The target was angio-associated migratory cell protein from Mesangiospermae, possibly just one domain of it.

Target sequence: MNVMFQIYGAGLSPWAATGGMDQKLIVWDLQHSLPRCTCEHKEGVACLSWLGSSKYVATGCVDGKVRVWDSLSGDCVRIYSGHSDAIQSLAVSANGDFLVSVSIDGTARVFEIAEFQ

Starting nanobody, numbered sequentially like the target: DVQLVESGGGLVQPGGSLRLSCAASGRVDSSFSFGWFRQAPGKAREFVVAIAPNGMLGDAVSLEGRFTISRDNAKNTVYLQINSLRPEDTAVYYCASVRGPLGVDSVQGLGYDYWGQGTLVTVSS

Predicted structure:
């Protein structure tokens, strides 16, 4: 069972995001031990990352797309295309301004994420 | 030690193309990563493109694929091809390098040991 998770803003907003090959991103309220929302994907979720201290979660899918989700509403607010193969990894730069995706296609793409503050 | 010298800058028309070169000398080989950055007057330096030793390419999506990095290991030179030039591309362009792979913070300009002095590109409005 592959479960990827990342705790949002530990100490400020104890939420977590989990995802995997069940095609679901689930956002959890850890203080109340309840799922907050479920975000359906059409393909498996290979990786995920919170966008800094924001309410937004990025997912990298086996379809090569990076999606940004509003964790409060469950809505997909951005889809990034451009990779021709599955996403392997996502990371946010230390200053919080950039999201980097790495794909099996041999490329990395750098996204400006300051709008998702 | 490694020294980087950028060249090829100049004045160009909007919609034009330009190729910049970064000649590396000293103790440099194919195990080095290279990146291109740019800085417009009064603005922070920003990431453009990079190439890792394994050939992995990284690019800033906001630049819409107009910037392409390539390398010639025989000449220890990397190139930046800039297409569809716009006035907002006016900046000093910098080459940077480090031995080994790039981490995620390299997009902030961190983790590079060597920097060139830059070459000015001016796109007339």
């Amino acid at each position: 069972m592959n479960v990827m998770f990342q705790i949002y803003g530990a100490g400020l907003s104890p939420w977590a995001a989990t995802g995997g090959m069940d095609q679901k991103l689930i956002v959890w309220d850890l203080q109340h031990s309840l799922p907050r929302c479920t975000c359906e994907h059409k393909e498996g979720v290979a990786c995920l990352s919170w966008l800094g201290s924001s309410k937004y979660v990025a997912t990298g899918c086996v379809d090569g797309k990076v999606r940004v989700w509003d964790s409060l509403s469950g809505d997909c607010v951005r889809i990034y295309s451009g990779h021709s193969d599955a996403i392997q990894s996502l990371a946010v730069s230390a200053n919080g301004d950039f999201l980097v995706s790495v794909s099996i296609d041999g490329t990395a793409r750098v996204f400006e994420i300051a709008e998702f503050q | 030690d490694v020294q980087l010298v950028e060249s090829g800058g100049g004045l160009v028309q909007p919609g034009g193309s330009l190729r910049l070169s970064c000649a590396a000398s000293g103790r440099v080989d194919s195990s080095f990563s290279f990146g291109w950055f740019r800085q417009a007057p009064g603005k922070a330096r920003e990431f453009v493109v990079a190439i890792a030793p394994n050939g992995m390419l990284g690019d800033a999506v906001s630049l819409e694929g107009r910037f392409t990095i390539s390398r010639d290991n025989a000449k220890n030179t990397v190139y930046l091809q800039i297409n569809s030039l716009r006035p907002e591309d006016t900046a000093v362009y910098y080459c940077a390098s480090v031995r080994g792979p790039l981490g995620v913070d390299s997009v902030q300009g961190l983790g590079y040991d060597y920097w060139g002095q830059g070459t000015l590109v001016t796109v007339s409005s």

All structures and binding changes here were computed, not measured, and reflect how a prediction rated each variant's interface.

## Mutant 1

With Asp59Asn/Asp105Arg, predicted affinity fell sharply. In the starting nanobody, Asp59 in CDR2 formed backbone hydrogen bonds with the target's Ala108 and Val110 and a salt bridge with its Arg109. Asp105 in CDR3 lay against target Ala94 and hydrogen-bonded to its backbone. The mutant could not be placed reliably on the target, and either substitution might have been responsible. The starting design remained the incumbent, the best so far.

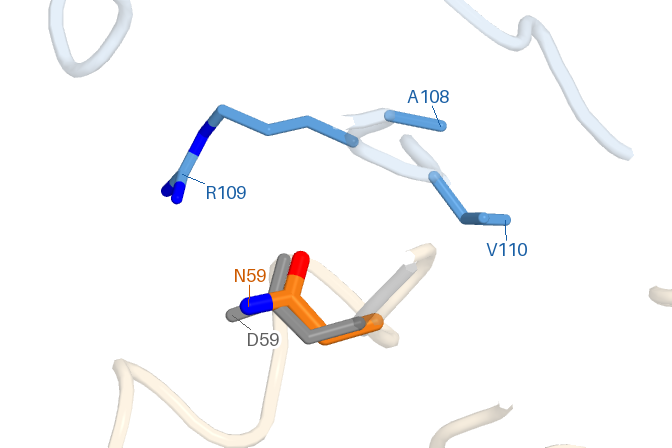
Asp59Asn laid onto the incumbent's pose near target Ala108, Arg109 and Val110, with the old side chain gray, the new one orange and target residues blue. The close-ups each come from a single predicted structure, whose polar contacts are dashed; the text goes by what most predictions agree on, which may be fewer bonds.

## Mutant 2

Gly58Asp/Asp105Ala ranked far worse, and no dependable complex emerged. The binder's Gly58, in CDR2, had only grazed target Ala108. Aspartate brought a charge beside that methyl group, while alanine at 105 had no side-chain group to hydrogen-bond with target Ala94. Either could have been costly.

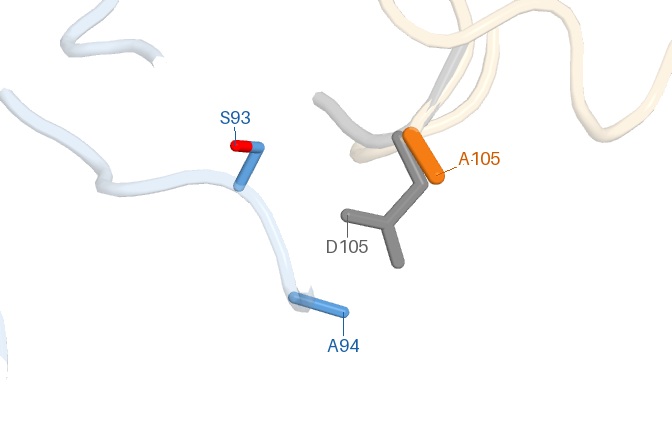
Asp105Ala superimposed on the incumbent's pose, beside target Ser93 and Ala94.

## Mutant 3

Leu57Tyr/Val107Gln was predicted to weaken binding greatly, and its placement was uncertain. The binder's Leu57, in CDR2, had bonded to target Ala108 through the backbone, whereas its Val107, in CDR3, had rested on target Phe98, Val100 and Val110. A polar amide seemed a poor match for that greasy patch, though the tyrosine could not be cleared.

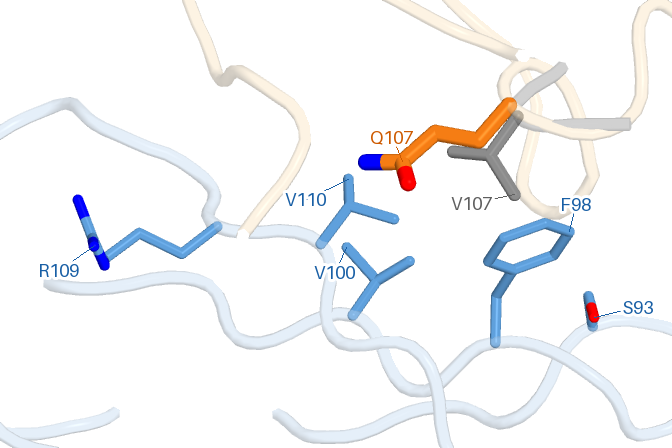
Val107Gln laid onto the incumbent's pose, with target Phe98, Val100 and Val110.

## Mutant 4

Asp59Ser/Gln108Glu left predicted affinity about where it was. Ser59 kept the backbone bonds but lost the salt bridge to target Arg109. In CDR3, Gln108 had touched target Ser93, Asn95 and Phe98, hydrogen-bonding to Ser93 and the backbone of Ala94 and Asn95. Glutamate kept all this, added a bond to Asn95 and leaned on Ala94. Elsewhere, the binder's framework Ser62 lost its hydrogen bond to target Glu112. Gains and losses may have cancelled, and the incumbent stayed.

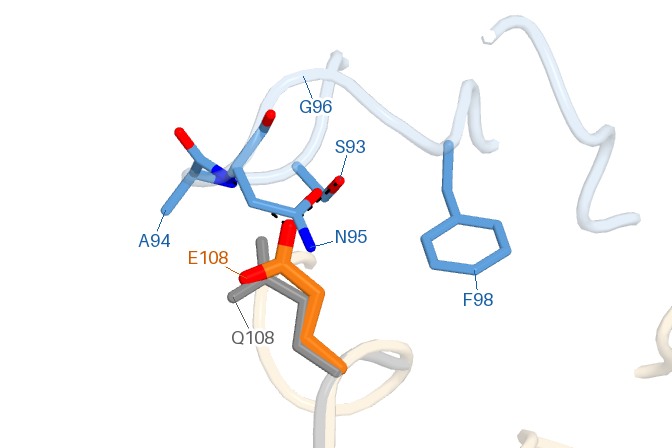
Gln108Glu with the target stretch from Ser93 to Gly96, and Phe98.

## Mutant 5

The modelled interaction got much weaker with Asp105Asn/Gln108Arg. Both original CDR3 residues had hydrogen-bonded to the target loop spanning Ser93 to Asn95, but the mutant had no trustworthy pose. Removing a negative charge while adding a long, positive side chain may have upset the fit against that loop.

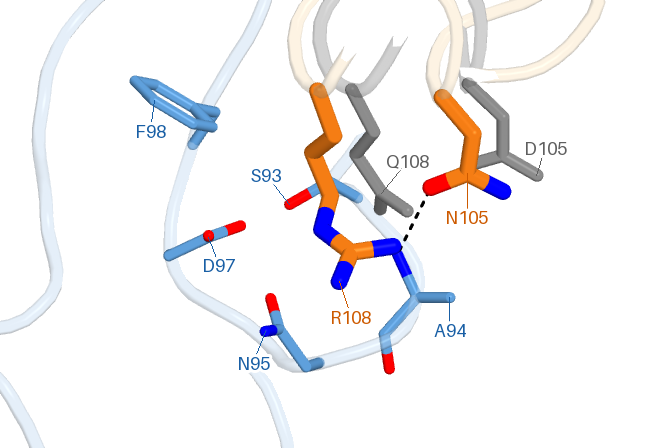
Asp105Asn/Gln108Arg near target Ser93, Ala94, Asn95, Asp97 and Phe98.

## Mutant 6

Met56His/Leu57Ser ranked level with the incumbent and was not kept. Met56 in CDR2 had covered target Val102, Gly106 and Thr107, of which histidine reached only Gly106. Ser57 held the backbone bond to target Ala108 and added one to Gly106, while the binder's Ser62 lost its bond to Glu112. Apparently neither original hydrophobic side chain was indispensable.

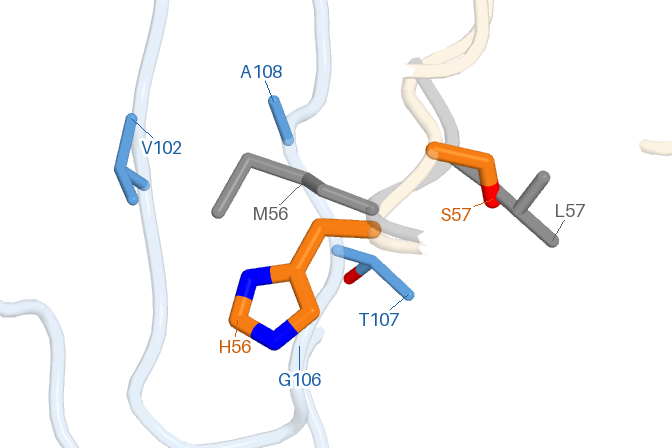
Met56His/Leu57Ser beside target Val102, Gly106, Thr107 and Ala108.

## Mutant 7

Val104Trp/Asp105Trp was expected to reduce affinity severely. Val104 in CDR3 had nestled against target Ala91 and Val100, and Asp105 against Ala94. Adjacent tryptophans were plausibly too bulky for a surface that short side chains had fitted, but there was no credible pose to confirm it.

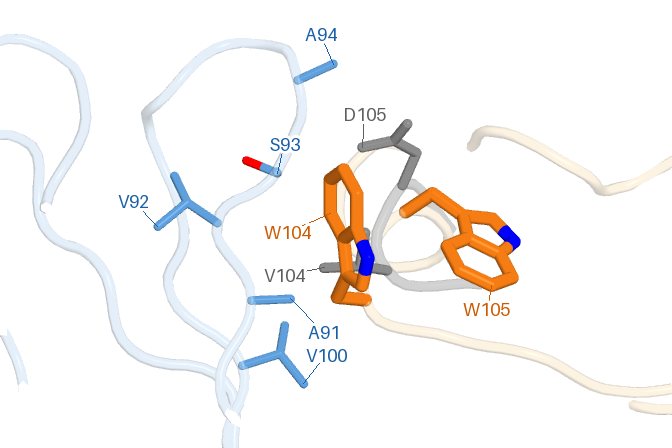
Val104Trp/Asp105Trp laid onto the incumbent's pose, with target Ala91 to Ala94 and Val100.

## Mutant 8

For Gly58Ser/Asp59Asn, predicted affinity dropped steeply and the binding position was unresolved. Serine put a hydroxyl near target Ala108, and asparagine gave up the charge that had paired with Arg109. Mutant 4 had lost that salt bridge without a net penalty, so suspicion fell on Ser58 or on something particular to asparagine.

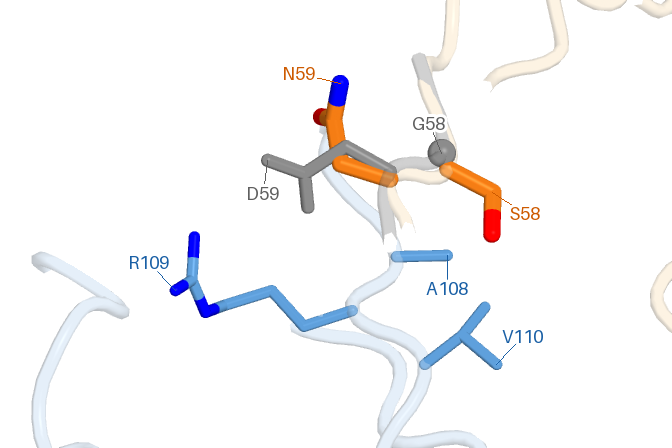
Gly58Ser/Asp59Asn superimposed on the incumbent's pose, beside target Ala108, Arg109 and Val110.

## Mutant 9

Asp59Glu made no appreciable difference to the modelled interaction. The longer acid preserved the backbone bonds to target Ala108 and Val110 and the salt bridge to Arg109, although the binder's Ser62 again let go of Glu112. The position evidently had room for an extra methylene, but the incumbent stood.

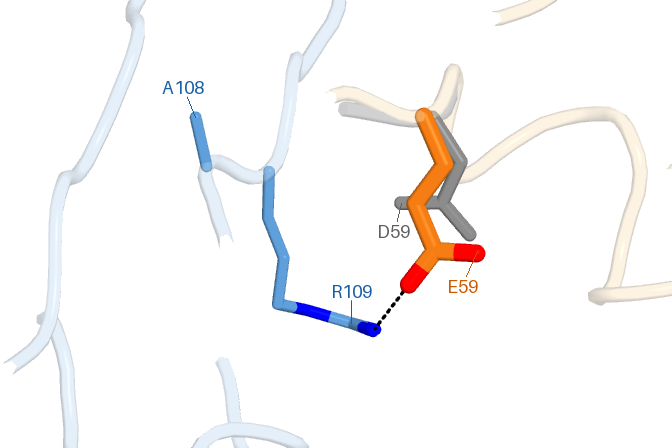
Asp59Glu next to target Ala108 and Arg109.

## Mutant 10

Val107Ala was predicted to weaken binding, and left the pose in doubt. Alanine lacked the branches with which valine had reached target Phe98, Val100 and Val110. As the only change, it showed that this binder position mattered, probably for filling the hydrophobic patch.

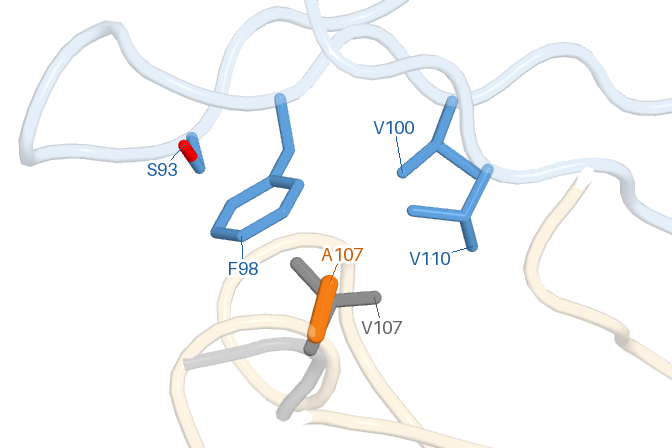
Val107Ala with target Ser93, Phe98, Val100 and Val110.

## Mutant 11

Gly58Glu ranked far below the incumbent and yielded no reliable complex. Although glycine had scarcely met target Ala108, this substitution alone was enough. A likely explanation was the cost of burying a carboxylate against a nonpolar part of the target.

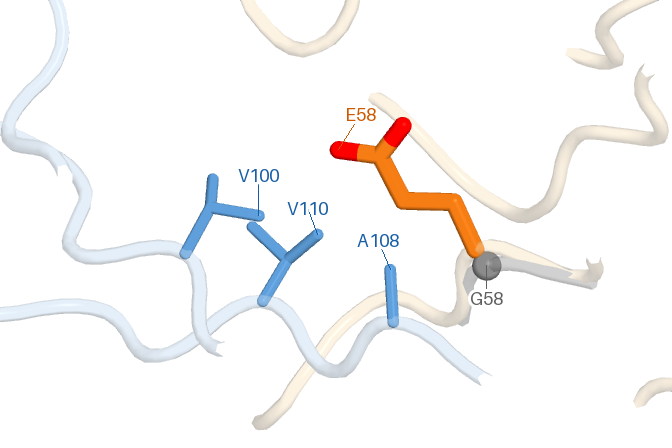
Gly58Glu laid onto the incumbent's pose, near target Val100, Ala108 and Val110.

## Mutant 12

Predicted affinity fell with Val107Ile. Isoleucine touched the same target residues as valine, Phe98, Val100 and Val110, and the binder's framework Glu46 no longer sat near the like-charged target Glu112. These contacts did not explain the decline. Since alanine had also fared worse, the patch may have been closely matched to valine's size.

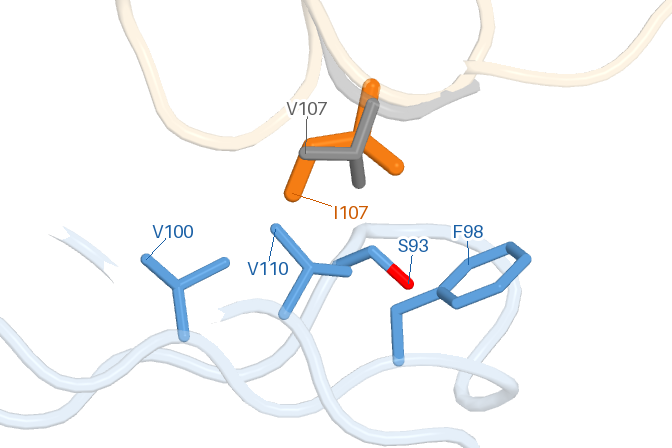
Val107Ile among target Ser93, Phe98, Val100 and Val110.

## Mutant 13

Asp59Gln was expected to leave affinity essentially unchanged, and was not adopted. Glutamine retained the backbone bonds to target Ala108 and Val110 without the salt bridge to Arg109. This isolated what mutant 4 had suggested: the binder did not need a negative charge here.

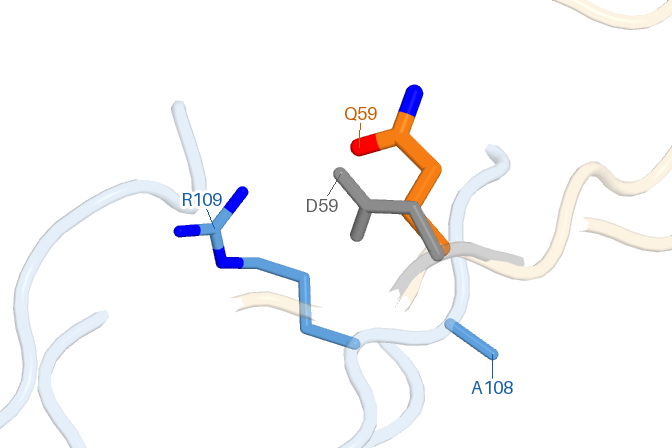
Asp59Gln next to target Ala108 and Arg109.

## Mutant 14

With Gly58Lys/Gln108Glu, the modelled interaction became far weaker and no convincing pose was found. Glutamate at 108 had fitted the target's Ser93 to Asn95 loop in mutant 4, which made lysine the likelier cause. Beside target Ala108, a positive charge seemed no more welcome than a negative one.

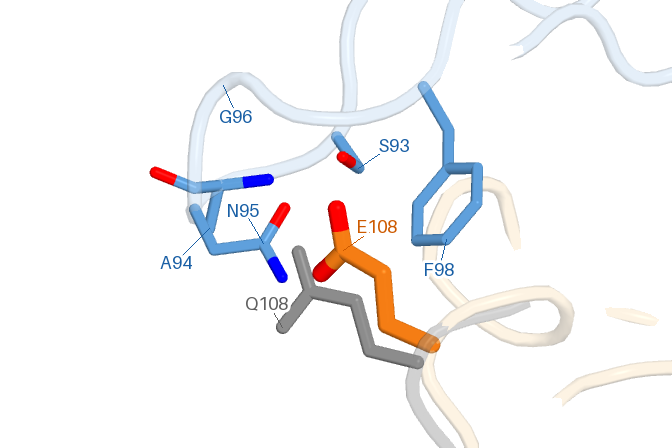
Gln108Glu superimposed on the incumbent's pose, with target Ser93 to Gly96 and Phe98.

## Mutant 15

Gln108Ile was predicted to strengthen binding. Isoleucine gave up glutamine's hydrogen bonds to target Ser93, Ala94 and Asn95, and simply lay against Asn95 and Phe98. A branched hydrocarbon may have suited the aromatic ring better, while the lost bonds may have barely repaid the cost of stripping water from a polar group. This mutant became the incumbent.

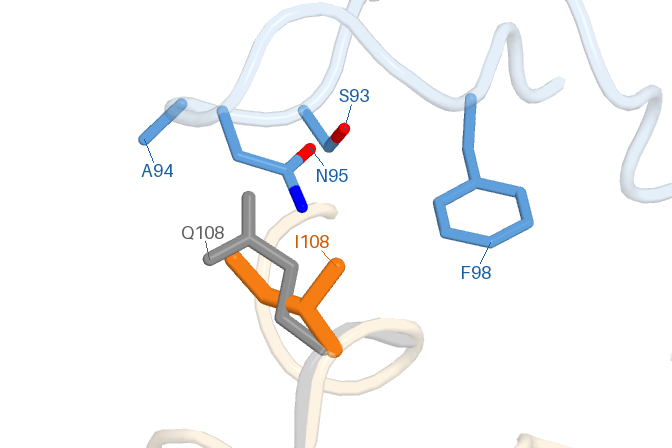
Gln108Ile beside target Ser93, Ala94, Asn95 and Phe98.

## Mutant 16

Gly55Phe/Val104Ala, made on the new incumbent, ranked much worse and could not be positioned with confidence. Gly55 in CDR2 had made no steady target contact, but a large ring there might have reshaped the loop. Alanine at 104 offered less surface to target Ala91 and Val100 than valine had. The two effects could not be separated.

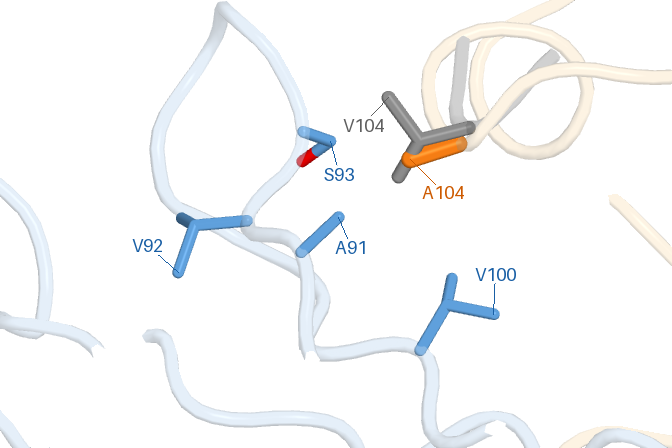
Val104Ala with target Ala91, Val92, Ser93 and Val100.

## Mutant 17

Predicted affinity rose with Gly58Val/Asp59Val. Val58 sat firmly against target Ala108, which glycine had only brushed. Val59 kept the backbone bonds to Ala108 and Val110 and traded the salt bridge for nonpolar contact with Arg109, while the binder's Ile108 gained contact with target Ser93.

Valine favors extended strands, so the pair may have both steadied the backbone pairing and buried more hydrophobic surface. Position 58 evidently had room for a side chain, which suggested that polarity had been part of the earlier trouble there. Neither valine was tried alone, and both joined Ile108 in the incumbent.

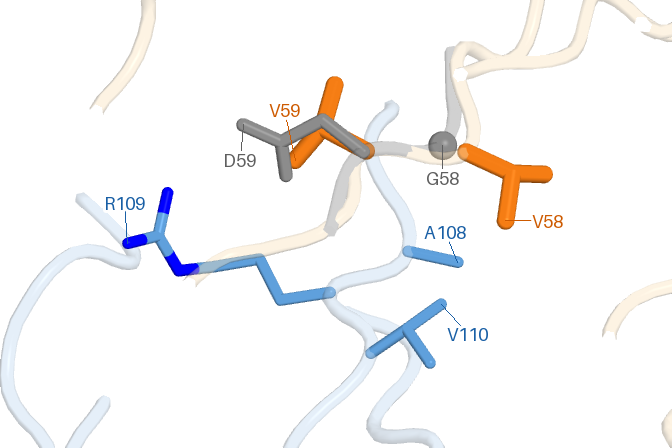
Gly58Val/Asp59Val along target Ala108, Arg109 and Val110.

## Mutant 18

Met56Phe/Leu57Phe was expected to reduce affinity and was not kept. In the incumbent, Met56 touched target Thr107 and Ala108, and phenylalanine extended this to Val102 and Gly106. Phe57 kept the backbone bonds that Leu57 now made to target Gly106 and Ala108. Broader contact thus came with a poorer ranking, which the contacts themselves did not explain.

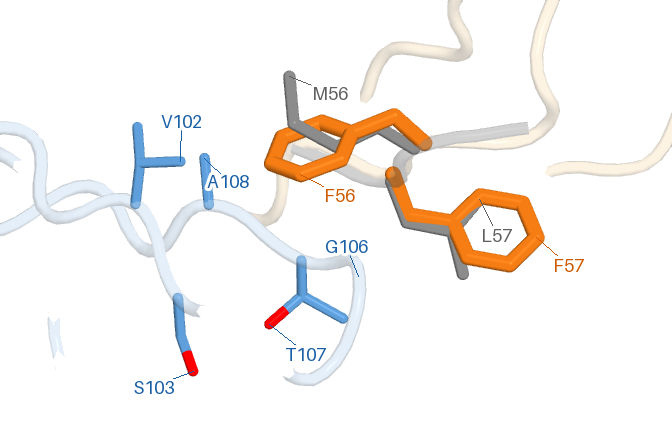
Met56Phe/Leu57Phe near target Val102, Ser103, Gly106, Thr107 and Ala108.

## The final design and the target's preferences

The best design overall was mutant 17, which carried Gly58Val/Asp59Val/Gln108Ile and ranked far better than the start, with a confidently predicted interface.

Final sequence: DVQLVESGGGLVQPGGSLRLSCAASGRVDSSFSFGWFRQAPGKAREFVVAIAPNGMLVVAVSLEGRFTISRDNAKNTVYLQINSLRPEDTAVYYCASVRGPLGVDSVIGLGYDYWGQGTLVTVSS

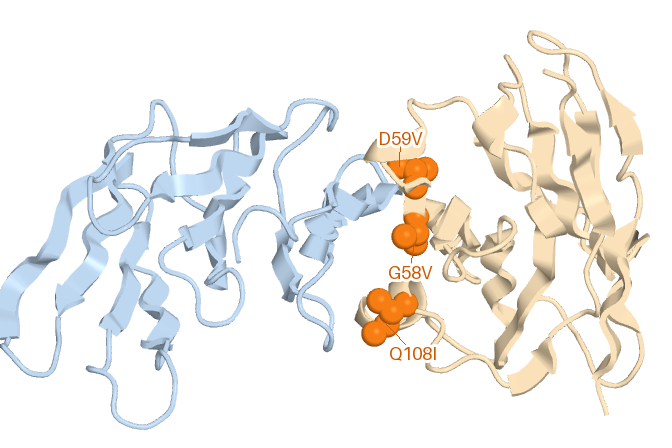
The whole final complex, with the target pale blue, the binder pale orange and the side chains that differ from the start as orange spheres.

The predictions favored a binder that paired its backbone with the target strand from Gly106 to Val110, through binder residues 57 and 59 and framework Val61. Val61 also lay against target Arg109, Val110 and Phe111, with framework Phe47 against Val110, though neither was varied. Along this strand, valines at 58 and 59 together did best, and the salt bridge to Arg109 was dispensable. Every mutant with a charged or polar residue at 58, or asparagine at 59, did badly, although only Gly58Glu was tested alone. Positions 56 and 57 accepted histidine with serine, but fared worse as paired phenylalanines.

In CDR3, the predictions favored compact hydrophobic side chains: valine at 107 against target Phe98, Val100 and Val110, in preference to alanine or isoleucine, and isoleucine at 108 beside target Asn95 and Phe98. Val104 against target Ala91 and Val100, and Asp105 bonding to target Ala94, seemed best left alone, since every mutant that altered them ranked far worse, though always with a second substitution. Overall, the modelled target rewarded intact backbone pairing and snug nonpolar contact, and the things to avoid were charge at binder position 58 and, less certainly, large aromatic replacements in either loop.